The target is a bacterial N-acetyltransferase domain-containing protein.

Target sequence: MANQLHLREAKLTDVDLIFEWSNDQLVREQSFNADIIVYEPHCDWFTHKLNDKNSLLYILESDNRPASFLRIDVKTDNATIGVLIAQQFRGKGLASVSISKGVADYFKFNSLPILASIKKQNIASIKSFEKAGFSYLRDAEINQIDSVVYQIIKE

Starting minibinder: NREARKRLAEEILELIRKLFRIRYALKQRLKKVQKRKAKKNKDGDDDGGGEDSEEIEELEEEIEELDEEIEDAFEELKRLDQ

Backbone model:
Amino acid sequence: MANQLHLREAKLTDVDLIFEWSNDQLVREQSFNADIIVYEPHCDWFTHKLNDKNSLLYILESDNRPASFLRIDVKTDNATIGVLIAQQFRGKGLASVSISKGVADYFKFNSLPILASIKKQNIASIKSFEKAGFSYLRDAEINQIDSVVYQIIKE
Amino acid sequence: NREARKRLAEEILELIRKLFRIRYALKQRLKKVQKRKAKKNKDGDDDGGGEDSEEIEELEEEIEELDEEIEDAFEELKRLDQ
Repeated sequence: MANQLHLREAKLTDVDLIFEWSNDQLVREQSFNADIIVYEPHCDWFTHKLNDKNSLLYILESDNRPASFLRIDVKTDNATIGVLIAQQFRGKGLASVSISKGVADYFKFNSLPILASIKKQNIASIKSFEKAGFSYLRDAEINQIDSVVYQIIKE
Repeated sequence: NREARKRLAEEILELIRKLFRIRYALKQRLKKVQKRKAKKNKDGDDDGGGEDSEEIEELEEEIEELDEEIEDAFEELKRLDQ
């Protein structure tokens, strides 16, 4: 039951596992863009993101096995956050752990609030962010989809 | 100068893209060979797996070499942006 959970920075050779996780049907359905991800644009995007000093990309490992991808994008007035969990690791509370560890790391060097934009239907994601200390901020409409925005502020 | 560094960075990005394409193809081939070997083992035809085992080792080595090349190219890209 007590797995060793370690958050590390993503690296370029994580490209394929993130590609496969991102193309999982459940992940696509909960995304604001449900289109199947194409490999070459994904690689270009990932290389750019890894080289972008305003992008914080993390992998959560459970007993040395990659389980979750977390992204924090720093902007002018806030940062935004997204998380996904590999299929075989779902239902184990790992999303909230990934979020909490990444948020703690972000606040070491940043002070702007972090916003999570979540489809209203994605109850699991809402609960994971609440458990990680995010609070409801407002309703929103994103790509004509009913959504909520949750926020965490540096203490 | 800044323009020369931008052009070189674009060339390195294109190299990384090409290396990813090759790496992905090799990983798909590796999966096929691994499935073929597993099928032969299930049927008790263990001796027929020697050629597959050599191909798996060769593919794994090629992928490792590509990973090194990709990391080297990425390190060069990072230096240009600093």

All structures and binding outcomes here are computed, and none has been checked by experiment.

## Round 1: L13D

Leu13, in the binder's first helix, grazes the target's Thr47. Our model suggests that L13D hinders recognition of the target. The aspartate only brushes the target's His48, so it may add a charge that finds no good partner.

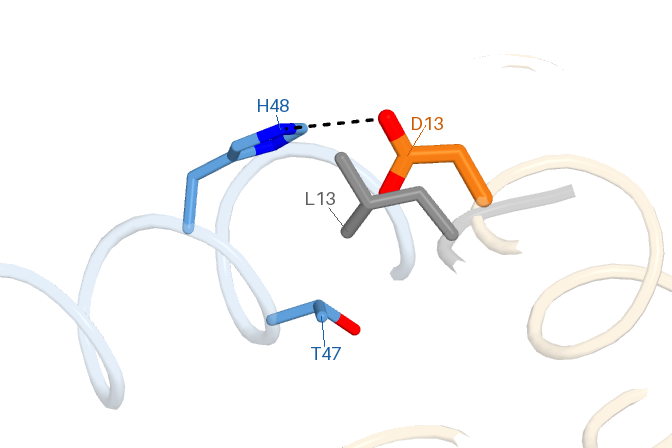
L13D beside the target's Thr47 and His48, with the old side chain gray, the new one orange and target residues blue. Throughout, dashed lines are the polar contacts of just the one model drawn; only those that persist from model to model count as bonds in the text.

## Round 2: E71L+K78R+D81F

In the binder's second helix, Glu71 has no steady contact, Lys78 skims the target's Asn51, and Asp81 hydrogen-bonds to it. This variant's predicted binding is weaker than that of the running best. Leu71 settles against the target's Leu12 and Thr13, but Arg78 and Phe81 hardly reach Asn51. The lost hydrogen bond is a plausible cause, though no substitution is isolated.

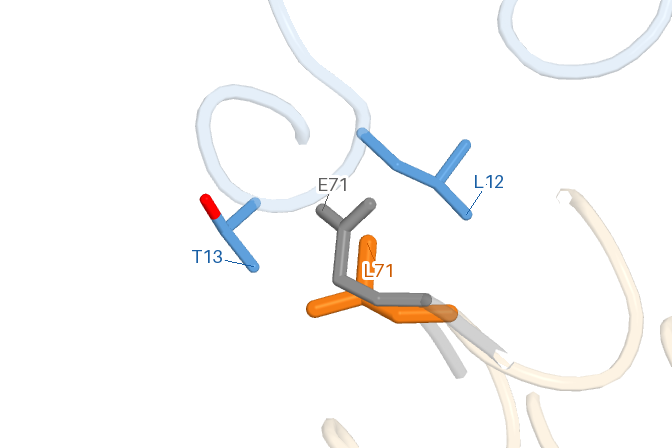
E71L with the target's Leu12 and Thr13.

## Round 3: R23M

The binder's Arg23 forms a salt bridge with the target's Asp16. The computed result for R23M is weaker binding. Methionine just grazes the target's Val15 and Asp16, and being uncharged it cannot replace the bridge, which likely explains the loss.

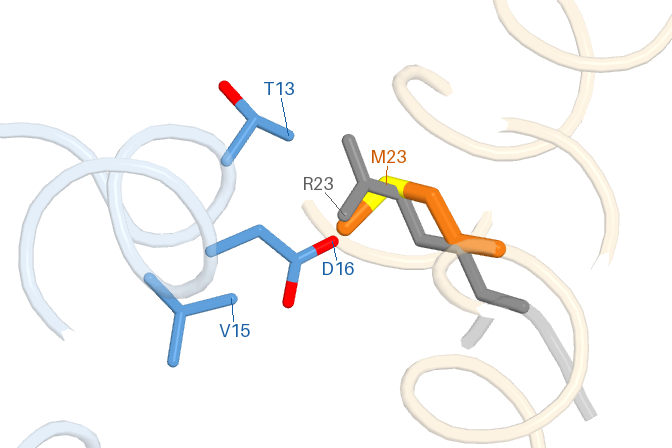
R23M with the target's Thr13, Val15 and Asp16.

## Round 4: R23Y+E71I+L77I

This round replaces the binder's salt-bridging Arg23, its uninvolved Glu71, and Leu77, which rests against the target's Asn51. Compared with the running best, the variant shows a large loss of predicted affinity. It cannot be placed reliably on the target, so its contacts are unknown. Losing Arg23 may contribute, as may two isoleucines, which suit helices less well.

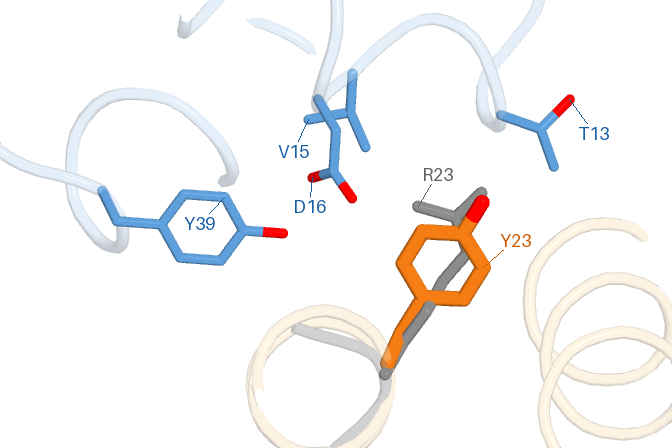
R23Y laid onto the earlier design's pose, with the target's Thr13, Val15, Asp16 and Tyr39.

## Round 5: D67Q

The binder's Asp67 lies against the target's Thr13. Our model suggests that D67Q enhances recognition, and it becomes the running best. Glutamine touches the same threonine. Perhaps a longer, neutral side chain fits more comfortably, but the contacts do not show why.

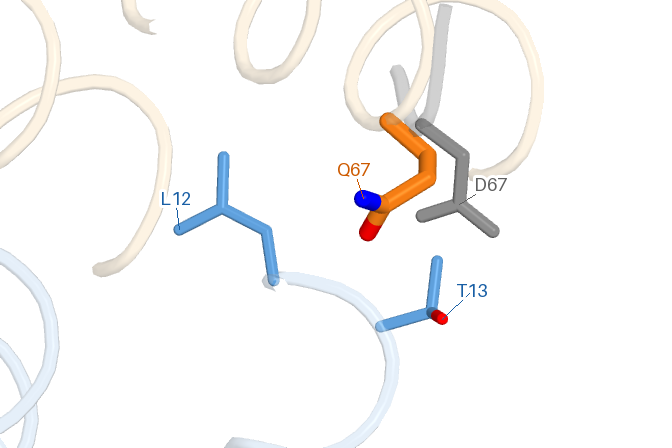
D67Q with the target's Leu12 and Thr13.

## Round 6: Y24H

The binder's Tyr24 packs against the target's Tyr39. Predicted binding for Y24H is stronger than that of the running best, so the substitution is kept. Histidine preserves the contact, and its smaller polar ring may simply fit better.

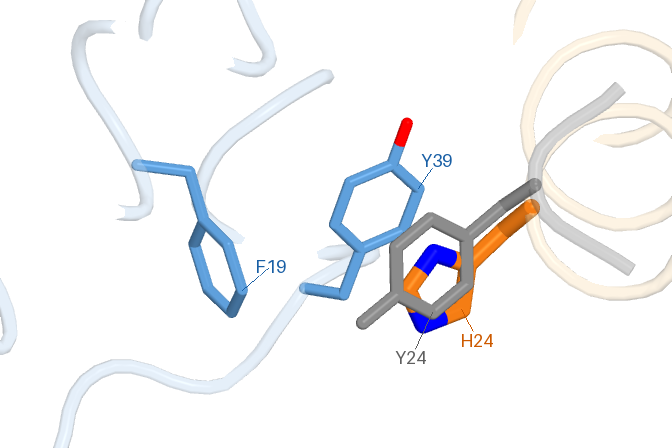
Y24H with the target's Phe19 and Tyr39.

## Round 7: H24I+I70V

The binder's His24 meets the target's Tyr39, while Ile70 meets the target's Leu12. Computed binding for H24I+I70V is far weaker. Both contacts persist, leaving the drop unexplained. Losing the flat ring or shortening Ile70 could each loosen the fit.

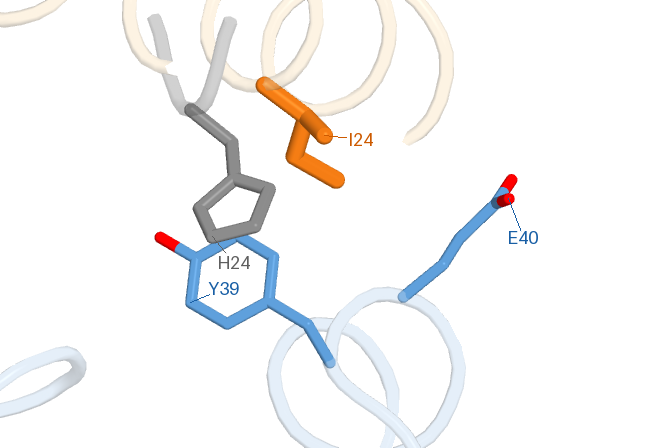
H24I with the target's Tyr39 and Glu40.

## Round 8: K31E

The binder's Lys31 makes a salt bridge with the target's Glu20. With K31E, predicted affinity is about unchanged, and the running best stands. Glutamate finds no steady partner. Since even charge reversal is tolerated, this bridge probably contributes little, as is common for exposed ion pairs.

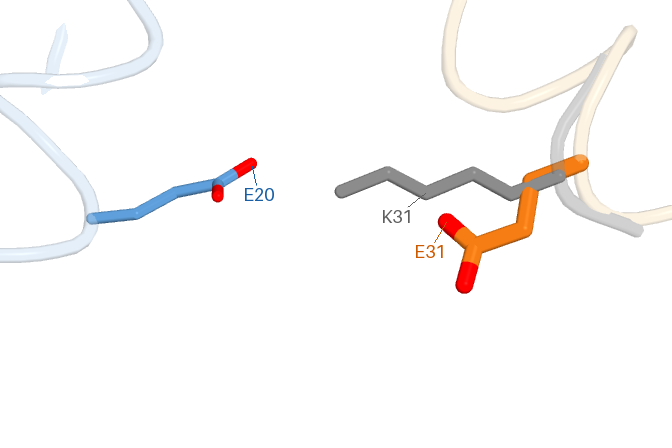
K31E with the target's Glu20.

## Round 9: L13K+L77E

In the running best, Leu13 packs against the target's His48 and Leu77 against its Asn51. Our model suggests that L13K+L77E leaves recognition much the same, and neither is kept. Lys13 has no steady contact and Glu77 only skims Asn51. New packing by the binder's Phe20, Glu71 and Lys78 may offset the losses.

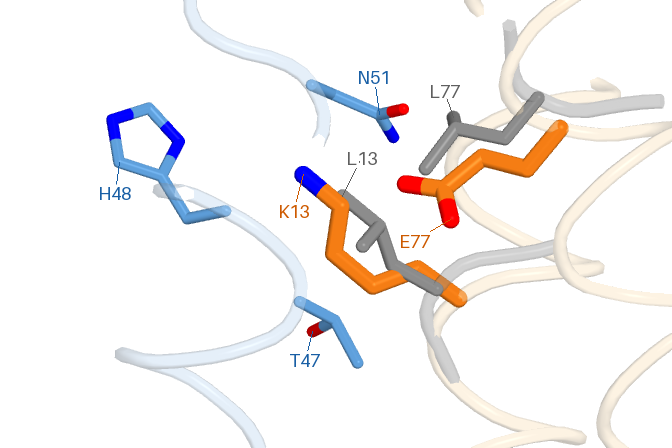
L13K+L77E with the target's Thr47, His48 and Asn51.

## Round 10: Q67N

The binder's Gln67 rests on the target's Thr13. The Q67N variant is predicted to bind more weakly than the running best. Asparagine keeps that contact, but others shift: the binder's Arg23 trades a hydrogen bond to the target's Tyr39 for one to the Thr13 backbone, and Leu77 leaves the target's Asn51. The cost may lie in this rearrangement.

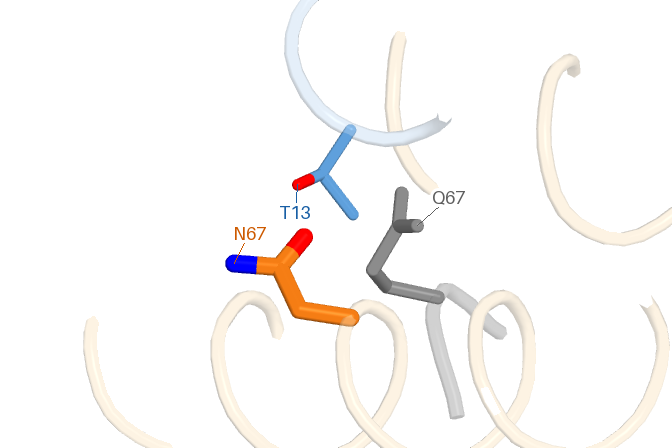
Q67N with the target's Thr13.

## Round 11: L77F+D81T

The binder's Leu77 packs against the target's Asn51, and Asp81 hydrogen-bonds to it. L77F+D81T gives tighter computed binding, and both substitutions carry forward. Phe77 spans the target's Thr47 and Asn51, Thr81 retains the hydrogen bond, and the binder's Gln82 adds another to Asn51. Broader coverage of this target helix probably helps, though the credit cannot be divided.

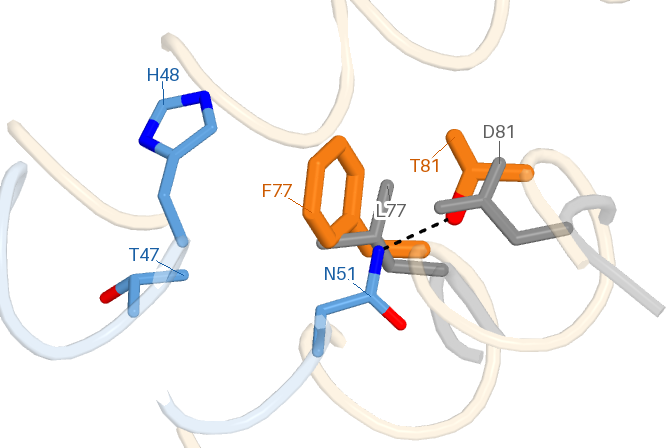
L77F+D81T with the target's Thr47, His48 and Asn51.

## Round 12: K27T

The binder's Lys27 forms a salt bridge with the target's Asp16. Relative to the running best, K27T loses predicted affinity. Short, neutral threonine makes no steady contact. Together with R23M, this suggests that Asp16 is best met by two positive side chains.

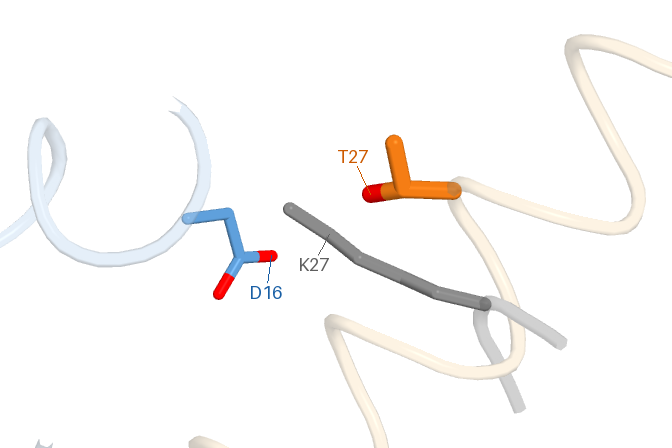
K27T with the target's Asp16.

## Round 13: F77A

The binder's Phe77 covers the target's Thr47 and Asn51. Our model suggests that F77A severely hinders recognition. Alanine scarcely reaches Asn51, while the binder's Phe74 loses Thr47 and Gln82 loses its hydrogen bond. The ring seems to support neighboring contacts as well as making its own.

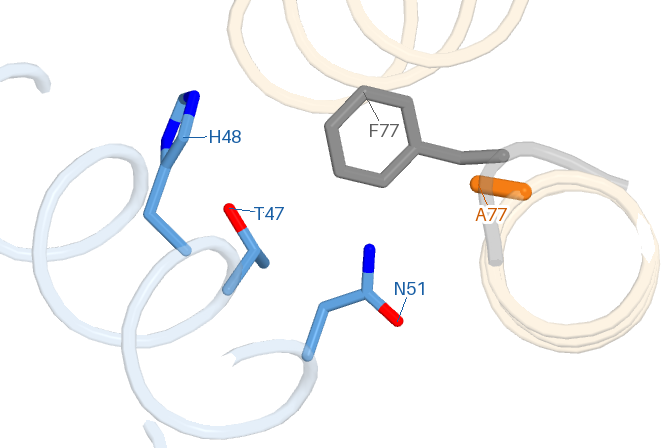
F77A with the target's Thr47, His48 and Asn51.

## Round 14: F74H

The binder's Phe74 nestles among the target's Leu12, Thr47, Leu50 and Asn51. Predicted binding for F74H is far weaker than that of the running best. Histidine retains only the two leucines. A smaller, polar ring is probably a poor match for this largely hydrophobic patch.

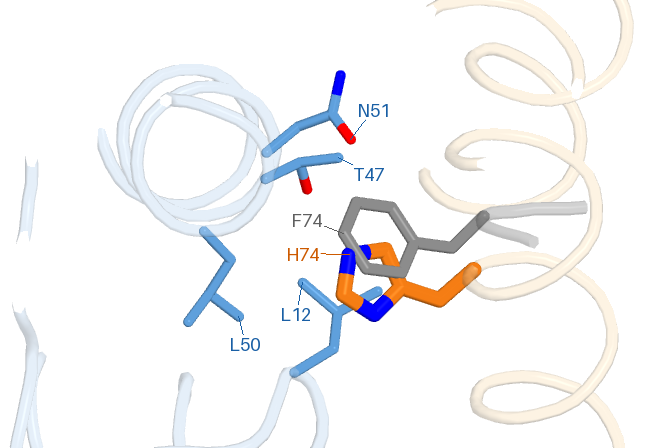
F74H with the target's Leu12, Thr47, Leu50 and Asn51.

## Round 15: F20L+G48E+Q67N

The binder's Phe20 packs against the target's Leu12, Val15 and Cys43, and Gln67 against its Thr13. The binder's Gly48 lies in a loop without steady contact. The computed outcome is tighter binding, and all three substitutions join the running best.

Leu20 keeps Val15 and Cys43 and makes a backbone hydrogen bond with the target's Tyr39. Asn67 stays on Thr13, and Glu48 remains unengaged. The binder's His24 now hydrogen-bonds to the target's Asp16, and Arg23 to the Thr13 backbone. The smaller leucine may let the helix seat better, but its effect is not isolated. Q67N alone was unfavorable earlier, so it either depends on context or is outweighed here.

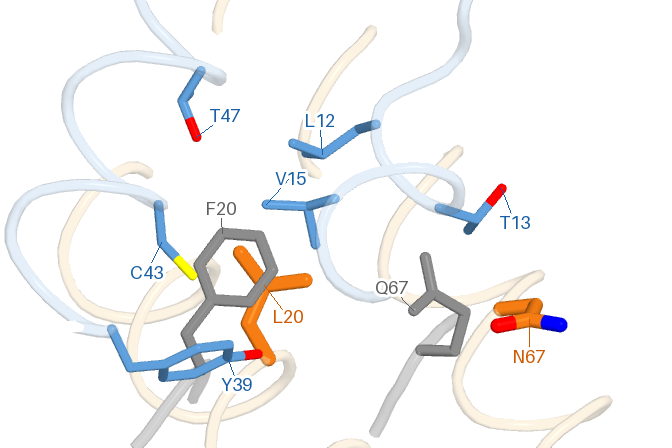
F20L and Q67N with the target's Leu12, Thr13, Val15, Tyr39, Cys43 and Thr47.

## Round 16: R23K

The binder's Arg23 bridges to the target's Asp16, packs against its Thr13 and hydrogen-bonds to that residue's backbone. Against the running best, R23K shows a loss of predicted affinity. Lysine keeps only the backbone bond. Charge alone seems insufficient, probably because arginine's broad guanidinium group can engage both partners at once.

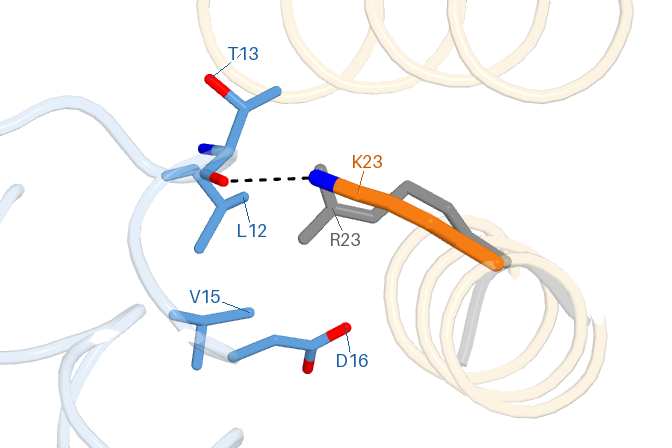
R23K with the target's Leu12, Thr13, Val15 and Asp16.

## What this target wants from a binder

The best design overall comes from round 15 and is predicted to bind far better than the start, with a confidently modelled interface. It carries F20L+Y24H+G48E+D67N+L77F+D81T.

Final sequence: NREARKRLAEEILELIRKLLRIRHALKQRLKKVQKRKAKKNKDGDDDEGGEDSEEIEELEEEIEELNEEIEDAFEEFKRLTQ

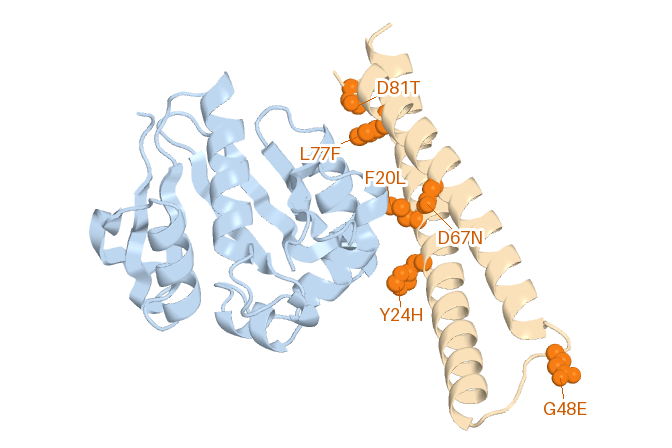
The final complex, with the target pale blue, the binder pale orange and side chains that differ from the start as orange spheres.

On the binder's second helix, the predictions favor large hydrophobic rings at 74 and 77, covering the target's Leu12, Thr47, Leu50 and Asn51. The best design also keeps Ile70 against Leu12 and offers Asn51 hydrogen bonds from Thr81 and Gln82. At 67, facing the target's Thr13, a neutral amide is favored, with the better length possibly depending on context.

On the first helix, the predictions favor Arg23 and Lys27 at the target's Asp16, and histidine at 24 against its Tyr39. Leucine at 20 fits against the target's Val15 and Cys43. The binder's Arg17 and Arg21 pair with the target's Asp44 and Glu40 but were never varied, while the Lys31 bridge appears dispensable.

The predictions argue against replacing Arg23 even with lysine, removing the charge at 27, putting aspartate at 13, swapping either phenylalanine for histidine at 74 or alanine at 77, and combining isoleucine at 24 with valine at 70.